Tuning a helical minibinder against a MazG domain

The target is a MazG nucleotide pyrophosphohydrolase domain. The site in question runs from the basic end of one helix, through a loop rich in serine and threonine, and along a second helix whose exposed face carries both hydrophobic and charged side chains.

Target sequence: MITLNRLAKRCFEIALKRKKMTESTSPKAVVLAISSEWRELAEAGKERSNHIPSWSEREEEAADVIIATLTYLEKIGCNDIEQLLKDKVEFNSYRTK

Starting binder, 63 residues: NESARLRAGVYAILQRIYRSYRRVARENGDDAAAQRFRAWQLRTLATLTDEDLRFLLRYEADR

Co-folded model of the target and the binder:
């Protein structure tokens, strides 16, 4: 079983290799990359993905937003992504607004 | 020069993202969110190094 942090490290390594990310790339630049993935998701349809046809275009673009966000979390040194998500989900379950 | 070219390229990318965000924000009745998003884009762009700009251009091209 892969942990979320292991997956985030893999996402980060791919960005170093393919996207010209370096250790000095600012976290803010990665946030802008997330917004680029968001745009693709906002425009995605129900059609099959050309790249991963077992999934829809919407599922592919949603995965790209997640991958870019995991890359960001690794970049800023988040040491327990699963616990982060659990804590935020729990907080959201209490909020009234 | 190269720095100006990089910055212009990223600016164009951000403008396309902004147009999509604005459309969604208006559909949800929140024009102020679109204005805040644009201001954030421009402030962030102003902080980026040429290395950051090359990263974003590659990211967009390699999609």
């Amino acid at each position: 079983m892969i942990t979320l942090n292991r997956l985030a490290k893999r996402c980060f390594e791919i960005a170093l290799k393919r996207k010209k990310m370096t250790e000095s790339t600012s976290p803010k630049a990665v946030v802008l990359a997330i917004s680029s993935e968001w745009r693709e998701l906002a425009e995605a349809g129900k059609e099959r993905s050309n790249h991963i046809p077992s999934w829809s275009e919407r599922e592919e673009e949603a995965a790209d937003v997640i991958i870019a966000t995991l890359t960001y979390l690794e970049k800023i040194g988040c040491n327990d992504i699963e616990q982060l998500l659990k804590d935020k989900v729990e907080f959201n379950s209490y909020r009234t607004k | 020069n190269e720095s100006a070219r990089l910055r212009a390229g990223v600016y164009a990318i951000l403008q396309r993202i902004y147009r999509s965000y604005r459309r969604v924000a208006r559909e949800n009745g929140d024009d102020a969110a679109a204005q805040r998003f644009r201001a954030w884009q421009l402030r962030t762009l102003a902080t980026l190094t040429d290395e950051d700009l090359r990263f974003l251009l590659r990211y967009e091209a390699d999609r």

Every structure here is computed, and each verdict comes from a predicted interface score rather than a measured affinity.

The binder has three helices. In the starting model, the first lies against the target from L32 to E43, and the second meets target K28, V31 and L32. The third reaches from the target's loop across A29 and A33 to E37 and E40. Each trial is compared with the baseline, meaning the best design so far.

Trial 1 changes S to V at position 20 and V to Q at position 24, and the pair is predicted to be helpful. On the first helix, binder S20 rests against target R39 and hydrogen bonds to E43. Valine gives up that bond but touches both W38 and R39 on the target, while position 24 stays against W38. Better cover for the tryptophan may be the reason, though neither mutation is tested alone. Both enter the baseline.

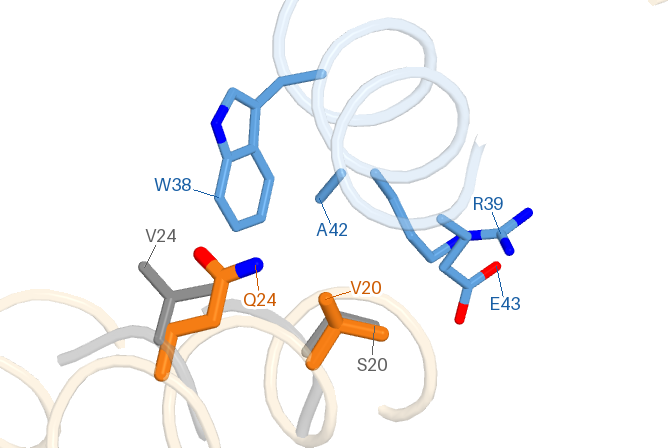
S to V at position 20 and V to Q at position 24, with old side chains in gray, new ones in orange, and target W38, R39, A42 and E43 in blue. The close-ups each come from a single predicted structure, whose polar contacts are dashed; the text follows the consensus of the predictions, so the two can differ.

Trial 2, R to Q at position 16 with T to V at position 47, is predicted to be harmless, scoring about level with the baseline. Glutamine removes a positive charge near target R39 but finds no lasting contact of its own. Position 47 only grazes target K28 with either side chain. Neither mutation is kept.

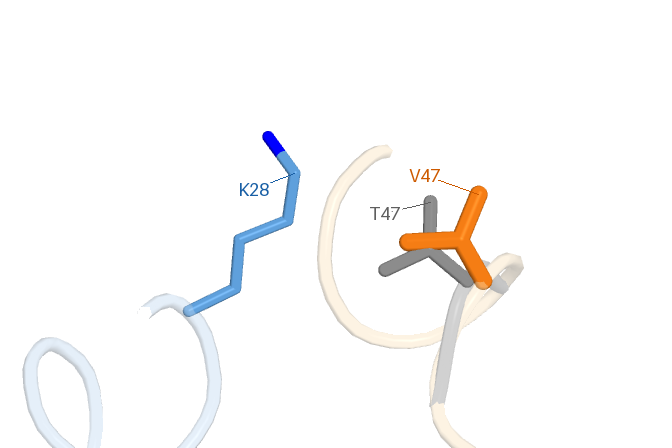
T to V at position 47, beside target K28.

In trial 3, D to G at position 52 is far inferior by the score. This third-helix aspartate hydrogen bonds to the backbone of target S26 and sits against S26 and A29. With glycine, the binder can no longer be placed reliably on the target. The mutation probably removes an anchor to the loop, and may also loosen the binder's helix.

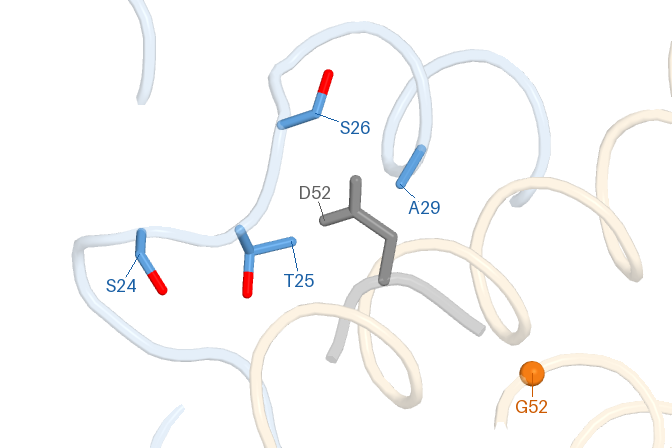
D to G at position 52, with target S24, T25, S26 and A29.

Trial 4 changes F to Y at position 55 and is superior by the score. Both rings nestle among target K19, M21, T25, A29, V30 and A33, although tyrosine lacks phenylalanine's contact with K20 in this model. A hydroxyl may suit the partly polar surroundings, but no new hydrogen bond appears to explain the gain. Y55 joins the baseline.

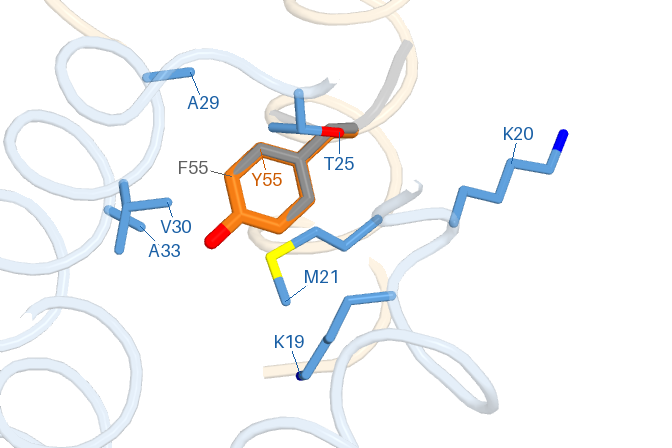
F to Y at position 55, among target K19, K20, M21, T25, A29, V30 and A33.

Trial 5 pairs I to Y at position 17 with D to Y at position 62, and is predicted to be very harmful. Binder I17 fits against target S35, S36, W38 and R39, while binder D62 forms a salt bridge with target R18 and a backbone hydrogen bond to K19. The variant has no dependable binding arrangement. Crowding at 17 and loss of charge at 62 are both plausible causes.

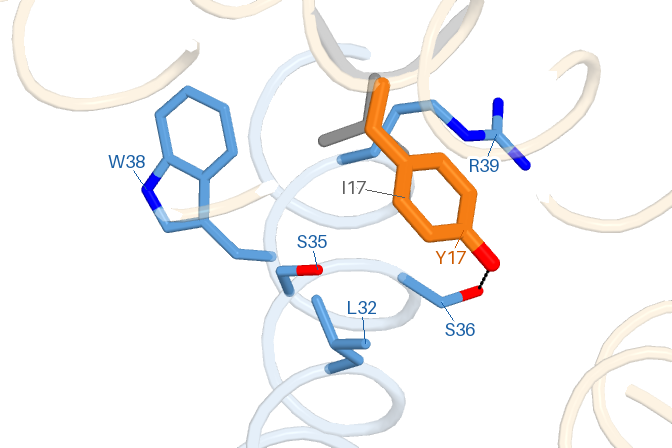
I to Y at position 17, with target L32, S35, S36, W38 and R39.

Trial 6 makes D to E at position 52 and L to F at position 56, with a far inferior score. In the baseline, binder D52 hydrogen bonds to target S26, and binder L56 lies on target A29, L32 and A33. The mutations preserve charge and hydrophobicity, yet the binder's placement becomes uncertain. One or both larger side chains may simply not fit.

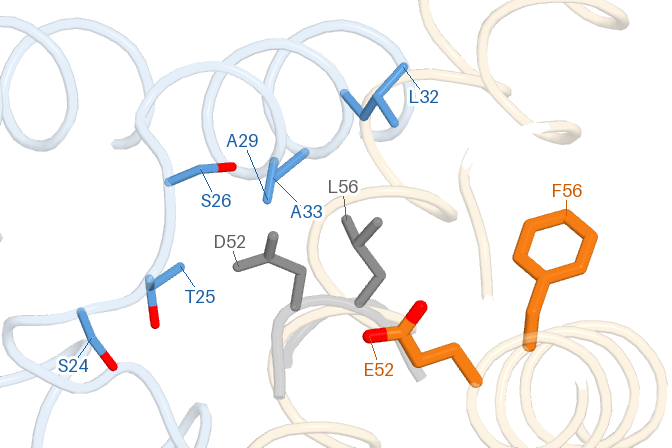
D to E at position 52 and L to F at position 56, with target S26, A29, L32 and A33.

In trial 7, I to T at position 17 is predicted to be strongly harmful. Threonine is smaller and more polar than the isoleucine that lies on target S35, S36, W38 and R39. However, the model offers no trustworthy complex from which to read the cause.

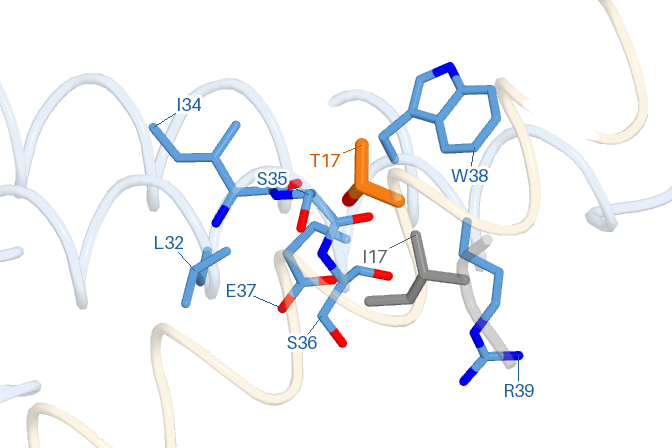
I to T at position 17, facing target S35, S36, W38 and R39.

Trial 8, Y to I at position 21, is inferior by the score. Either residue touches target W38, so the contacts alone do not explain the drop. A flat aromatic ring may cover the tryptophan better than a short, branched side chain does.

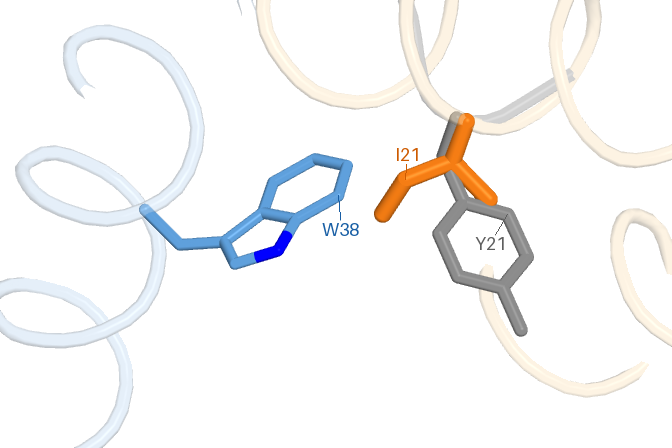
Y to I at position 21, beside target W38.

Trial 9 combines E to D at position 51 with Y to F at position 55 and is predicted to be harmful. Binder E51 hydrogen bonds to T22 and S24 in the target's loop, whereas aspartate, one carbon shorter, holds no stable contact. Phenylalanine fills the same pocket as tyrosine but undoes the gain of trial 4. Both mutations may contribute.

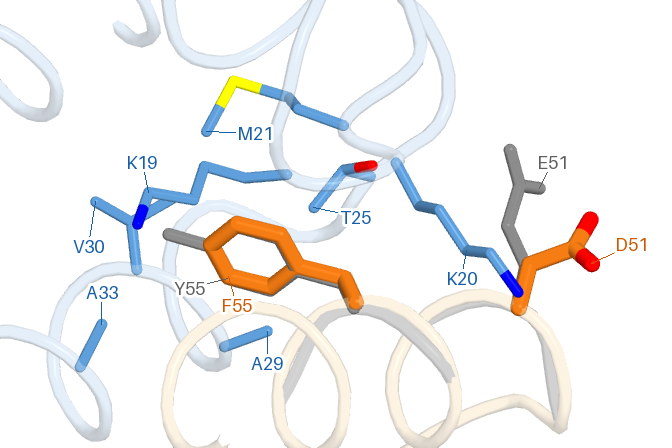
E to D at position 51 and Y to F at position 55, with target K19, M21, T25, A29, V30 and A33.

Trial 10 changes I to T at position 17 and E to A at position 27, and the result is superior by the score. Threonine keeps contact with target S35, W38 and R39, loses S36, and adds a hydrogen bond to R39. Binder position 27 has no persistent target contact before or after. Since threonine alone fares so poorly in trial 7, its effect appears to depend on the alanine, perhaps through a steadier first helix, though the contacts do not show why. Both mutations pass into the baseline.

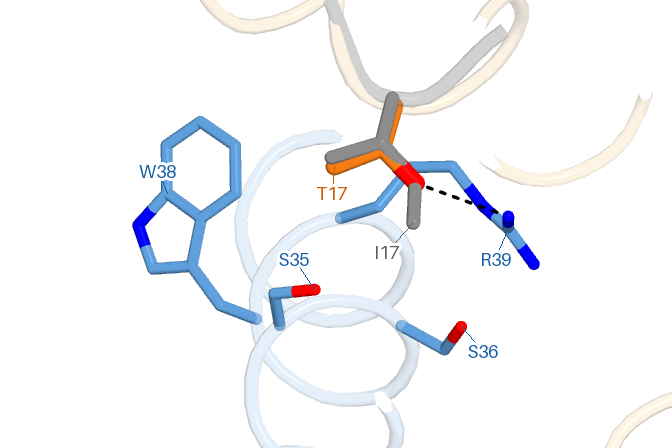
I to T at position 17, with target S35, S36, W38 and R39.

In trial 11, E to H at position 51 and D to W at position 62 are together predicted to be very harmful. Histidine still hydrogen bonds to the target's loop, reaching T22 and T25 instead of T22 and S24. Tryptophan merely leans on target R18, where aspartate forms salt bridges with R18 and K19. The lost charge pairing is a likely cause, but the histidine cannot be cleared.

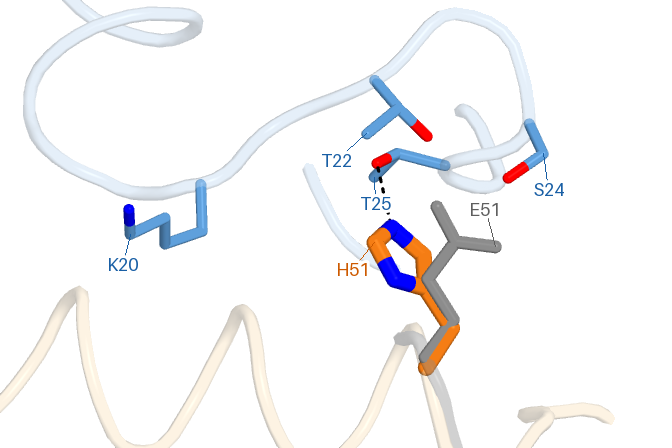
E to H at position 51, with target K20, T22, S24 and T25.

Trial 12, L to K at position 56 with E to L at position 60, is far inferior by the score. Binder L56 covers hydrophobic target A29, L32 and A33, while binder E60 hydrogen bonds to target S36 and pairs with R39. No convincing complex emerges for the variant, plausibly because it puts a charge on a greasy patch and a greasy side chain among polar partners.

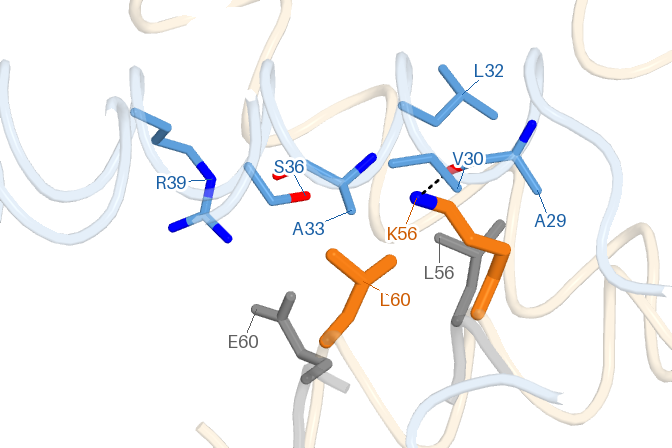
L to K at position 56 and E to L at position 60, with target A29, L32, A33, S36 and R39.

Trial 13 makes T to I at position 17 and Q to I at position 24, and is predicted to be severely harmful. Isoleucine cannot supply threonine's hydrogen bond to target R39, and it changes the shape that position 24 presents to target W38. The new complex is too uncertain to interpret. Earlier baselines tolerate I17, so the trouble may lie at 24 or in the combination.

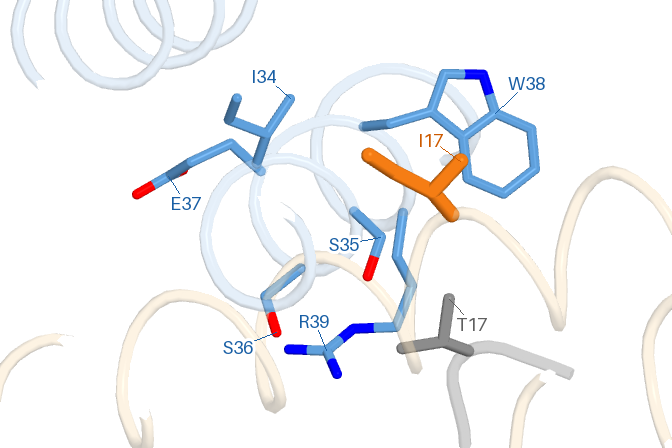
T to I at position 17, facing target S35, S36, W38 and R39.

Trial 14 changes V to L at position 20 and D to I at position 52, giving a much inferior score. Binder V20 fits against target W38, R39 and E43, where leucine may be too long. Isoleucine at 52 has no side-chain group to bond with the backbone of target S26. As with the earlier replacements of D52, the model cannot settle on a placement.

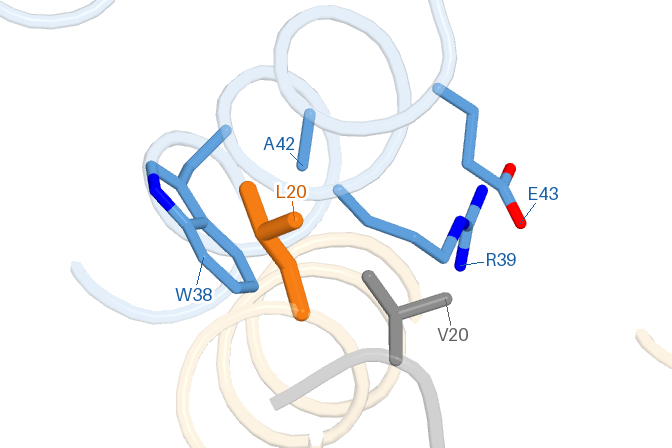
V to L at position 20, with target W38, R39, A42 and E43.

In trial 15, V to A at position 20 with E to D at position 51 is predicted to be highly harmful. Both shorter side chains lose their hold, alanine on target W38, R39 and E43, and aspartate on target T22 and S24. Binder T17 also stops packing against target W38, as does binder D62 against target K19. The interface seems to loosen in several places at once.

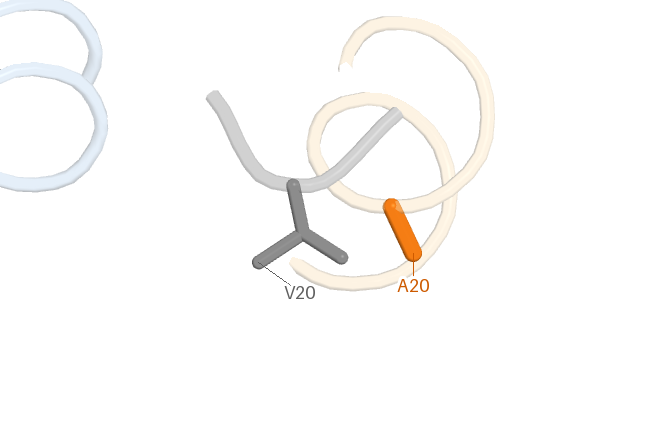
V to A at position 20 of the binder.

Trial 16 changes E to D at position 60 and is far inferior by the score. Glutamate reaches target S36 for a hydrogen bond and R39 for a salt bridge. Aspartate has the same charge, yet leaves the binding geometry in doubt, which suggests that reach matters here.

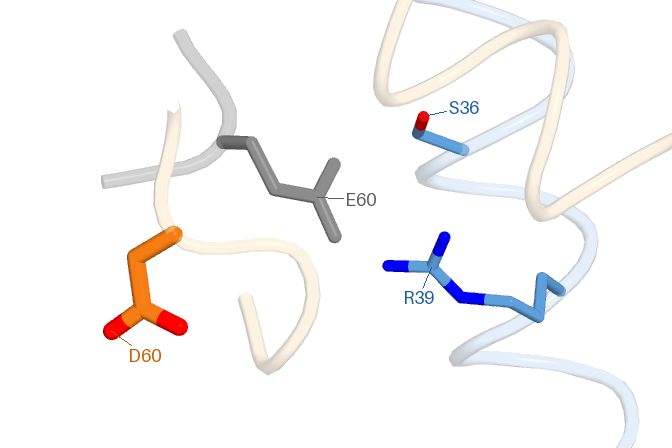
E to D at position 60, with target S36 and R39.

Trial 17 pairs Y to R at position 21 with R to L at position 23, a combination predicted to be very harmful. It removes both the ring that lies against target W38 and a salt bridge to target E43. With no credible model of the new complex, either loss could be responsible.

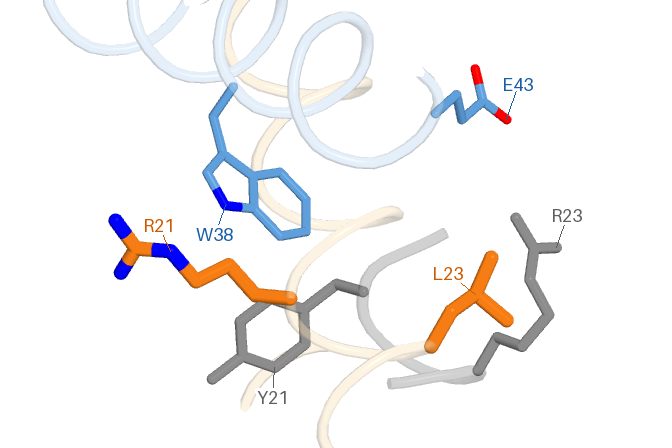
Y to R at position 21 and R to L at position 23, with target W38 and E43.

In trial 18, Y to F at position 59 is inferior by the score. The ring stays on target A33 and E37, but its hydrogen bond to E37 and its contact with K19 disappear. Binder D62 also loses its salt bridge to target K19. The hydroxyl appears to help organize this polar cluster.

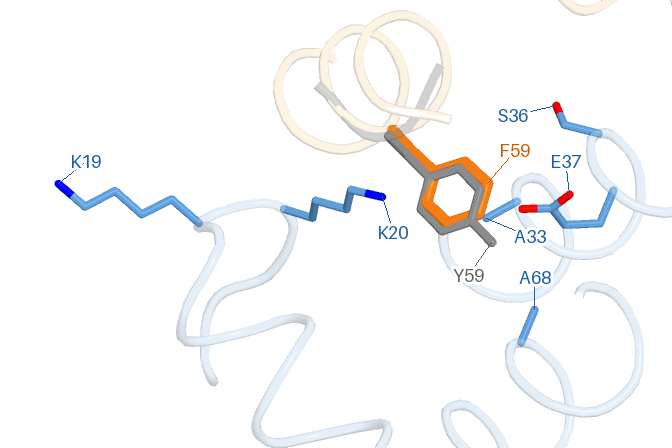
Y to F at position 59, with target K19, A33 and E37.

Trial 19, Y to G at position 59, is predicted to be severely harmful. The whole side chain spanning target K19, A33 and E37 is gone, and the binder has no well-defined position. The drop is larger than with phenylalanine, suggesting that the ring has value of its own, although glycine may also weaken the helix.

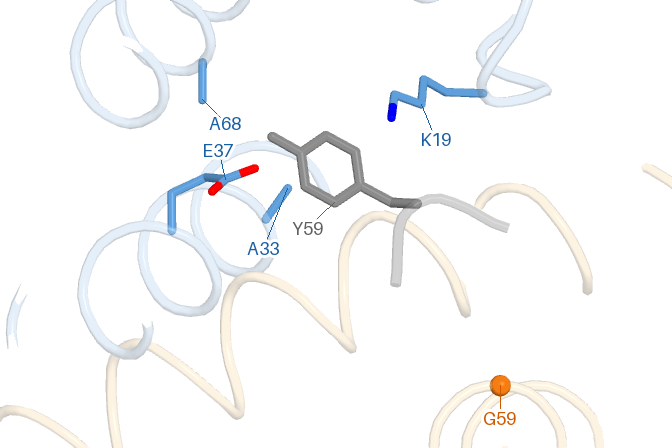
Y to G at position 59, with target K19, A33, E37 and A68.

The best design overall comes from trial 10. It carries I to T at position 17, S to V at 20, V to Q at 24, E to A at 27 and F to Y at 55. It is far superior to the start by the score, and its interface is predicted with confidence.

Final binder: NESARLRAGVYAILQRTYRVYRRQARANGDDAAAQRFRAWQLRTLATLTDEDLRYLLRYEADR

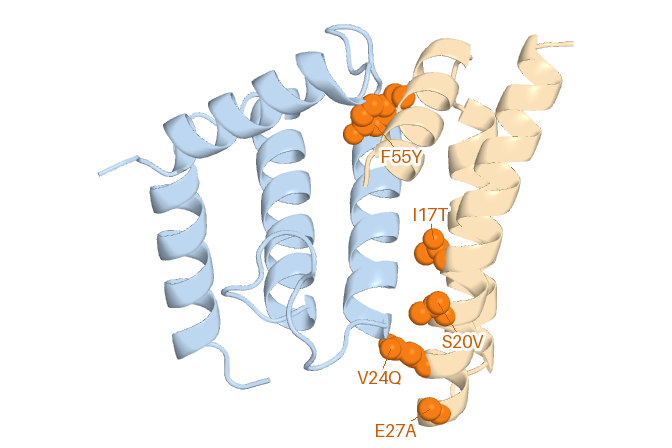
The final complex, with the target in pale blue, the binder in pale orange and the side chains that differ from the start as orange spheres.

Against this target, the predictions favor a third helix with a hydrophobic center flanked by acids. Binder Y55 fills the pocket between the target's loop and helix, L56 covers target A29, L32 and A33, and Y59 offers both ring and hydroxyl to target E37. Tyrosine outscores phenylalanine at both 55 and 59. On one side, binder E51 and D52 hydrogen bond to the loop, and on the other, E60 pairs with target R39 and D62 with target R18 and K19.

On the first helix, the predictions favor surrounding target W38 with a compact V20, an aromatic Y21 and Q24, while binder R23 pairs with target E43. T17 is favored only in company with A27. They disfavor glycine at 52 or 59, isoleucine at 21 and a shorter acid at 60. The paired mutations also warn, less conclusively, against shortening E51, putting a bulky ring at 17 or 62, and adding charge or bulk at 56.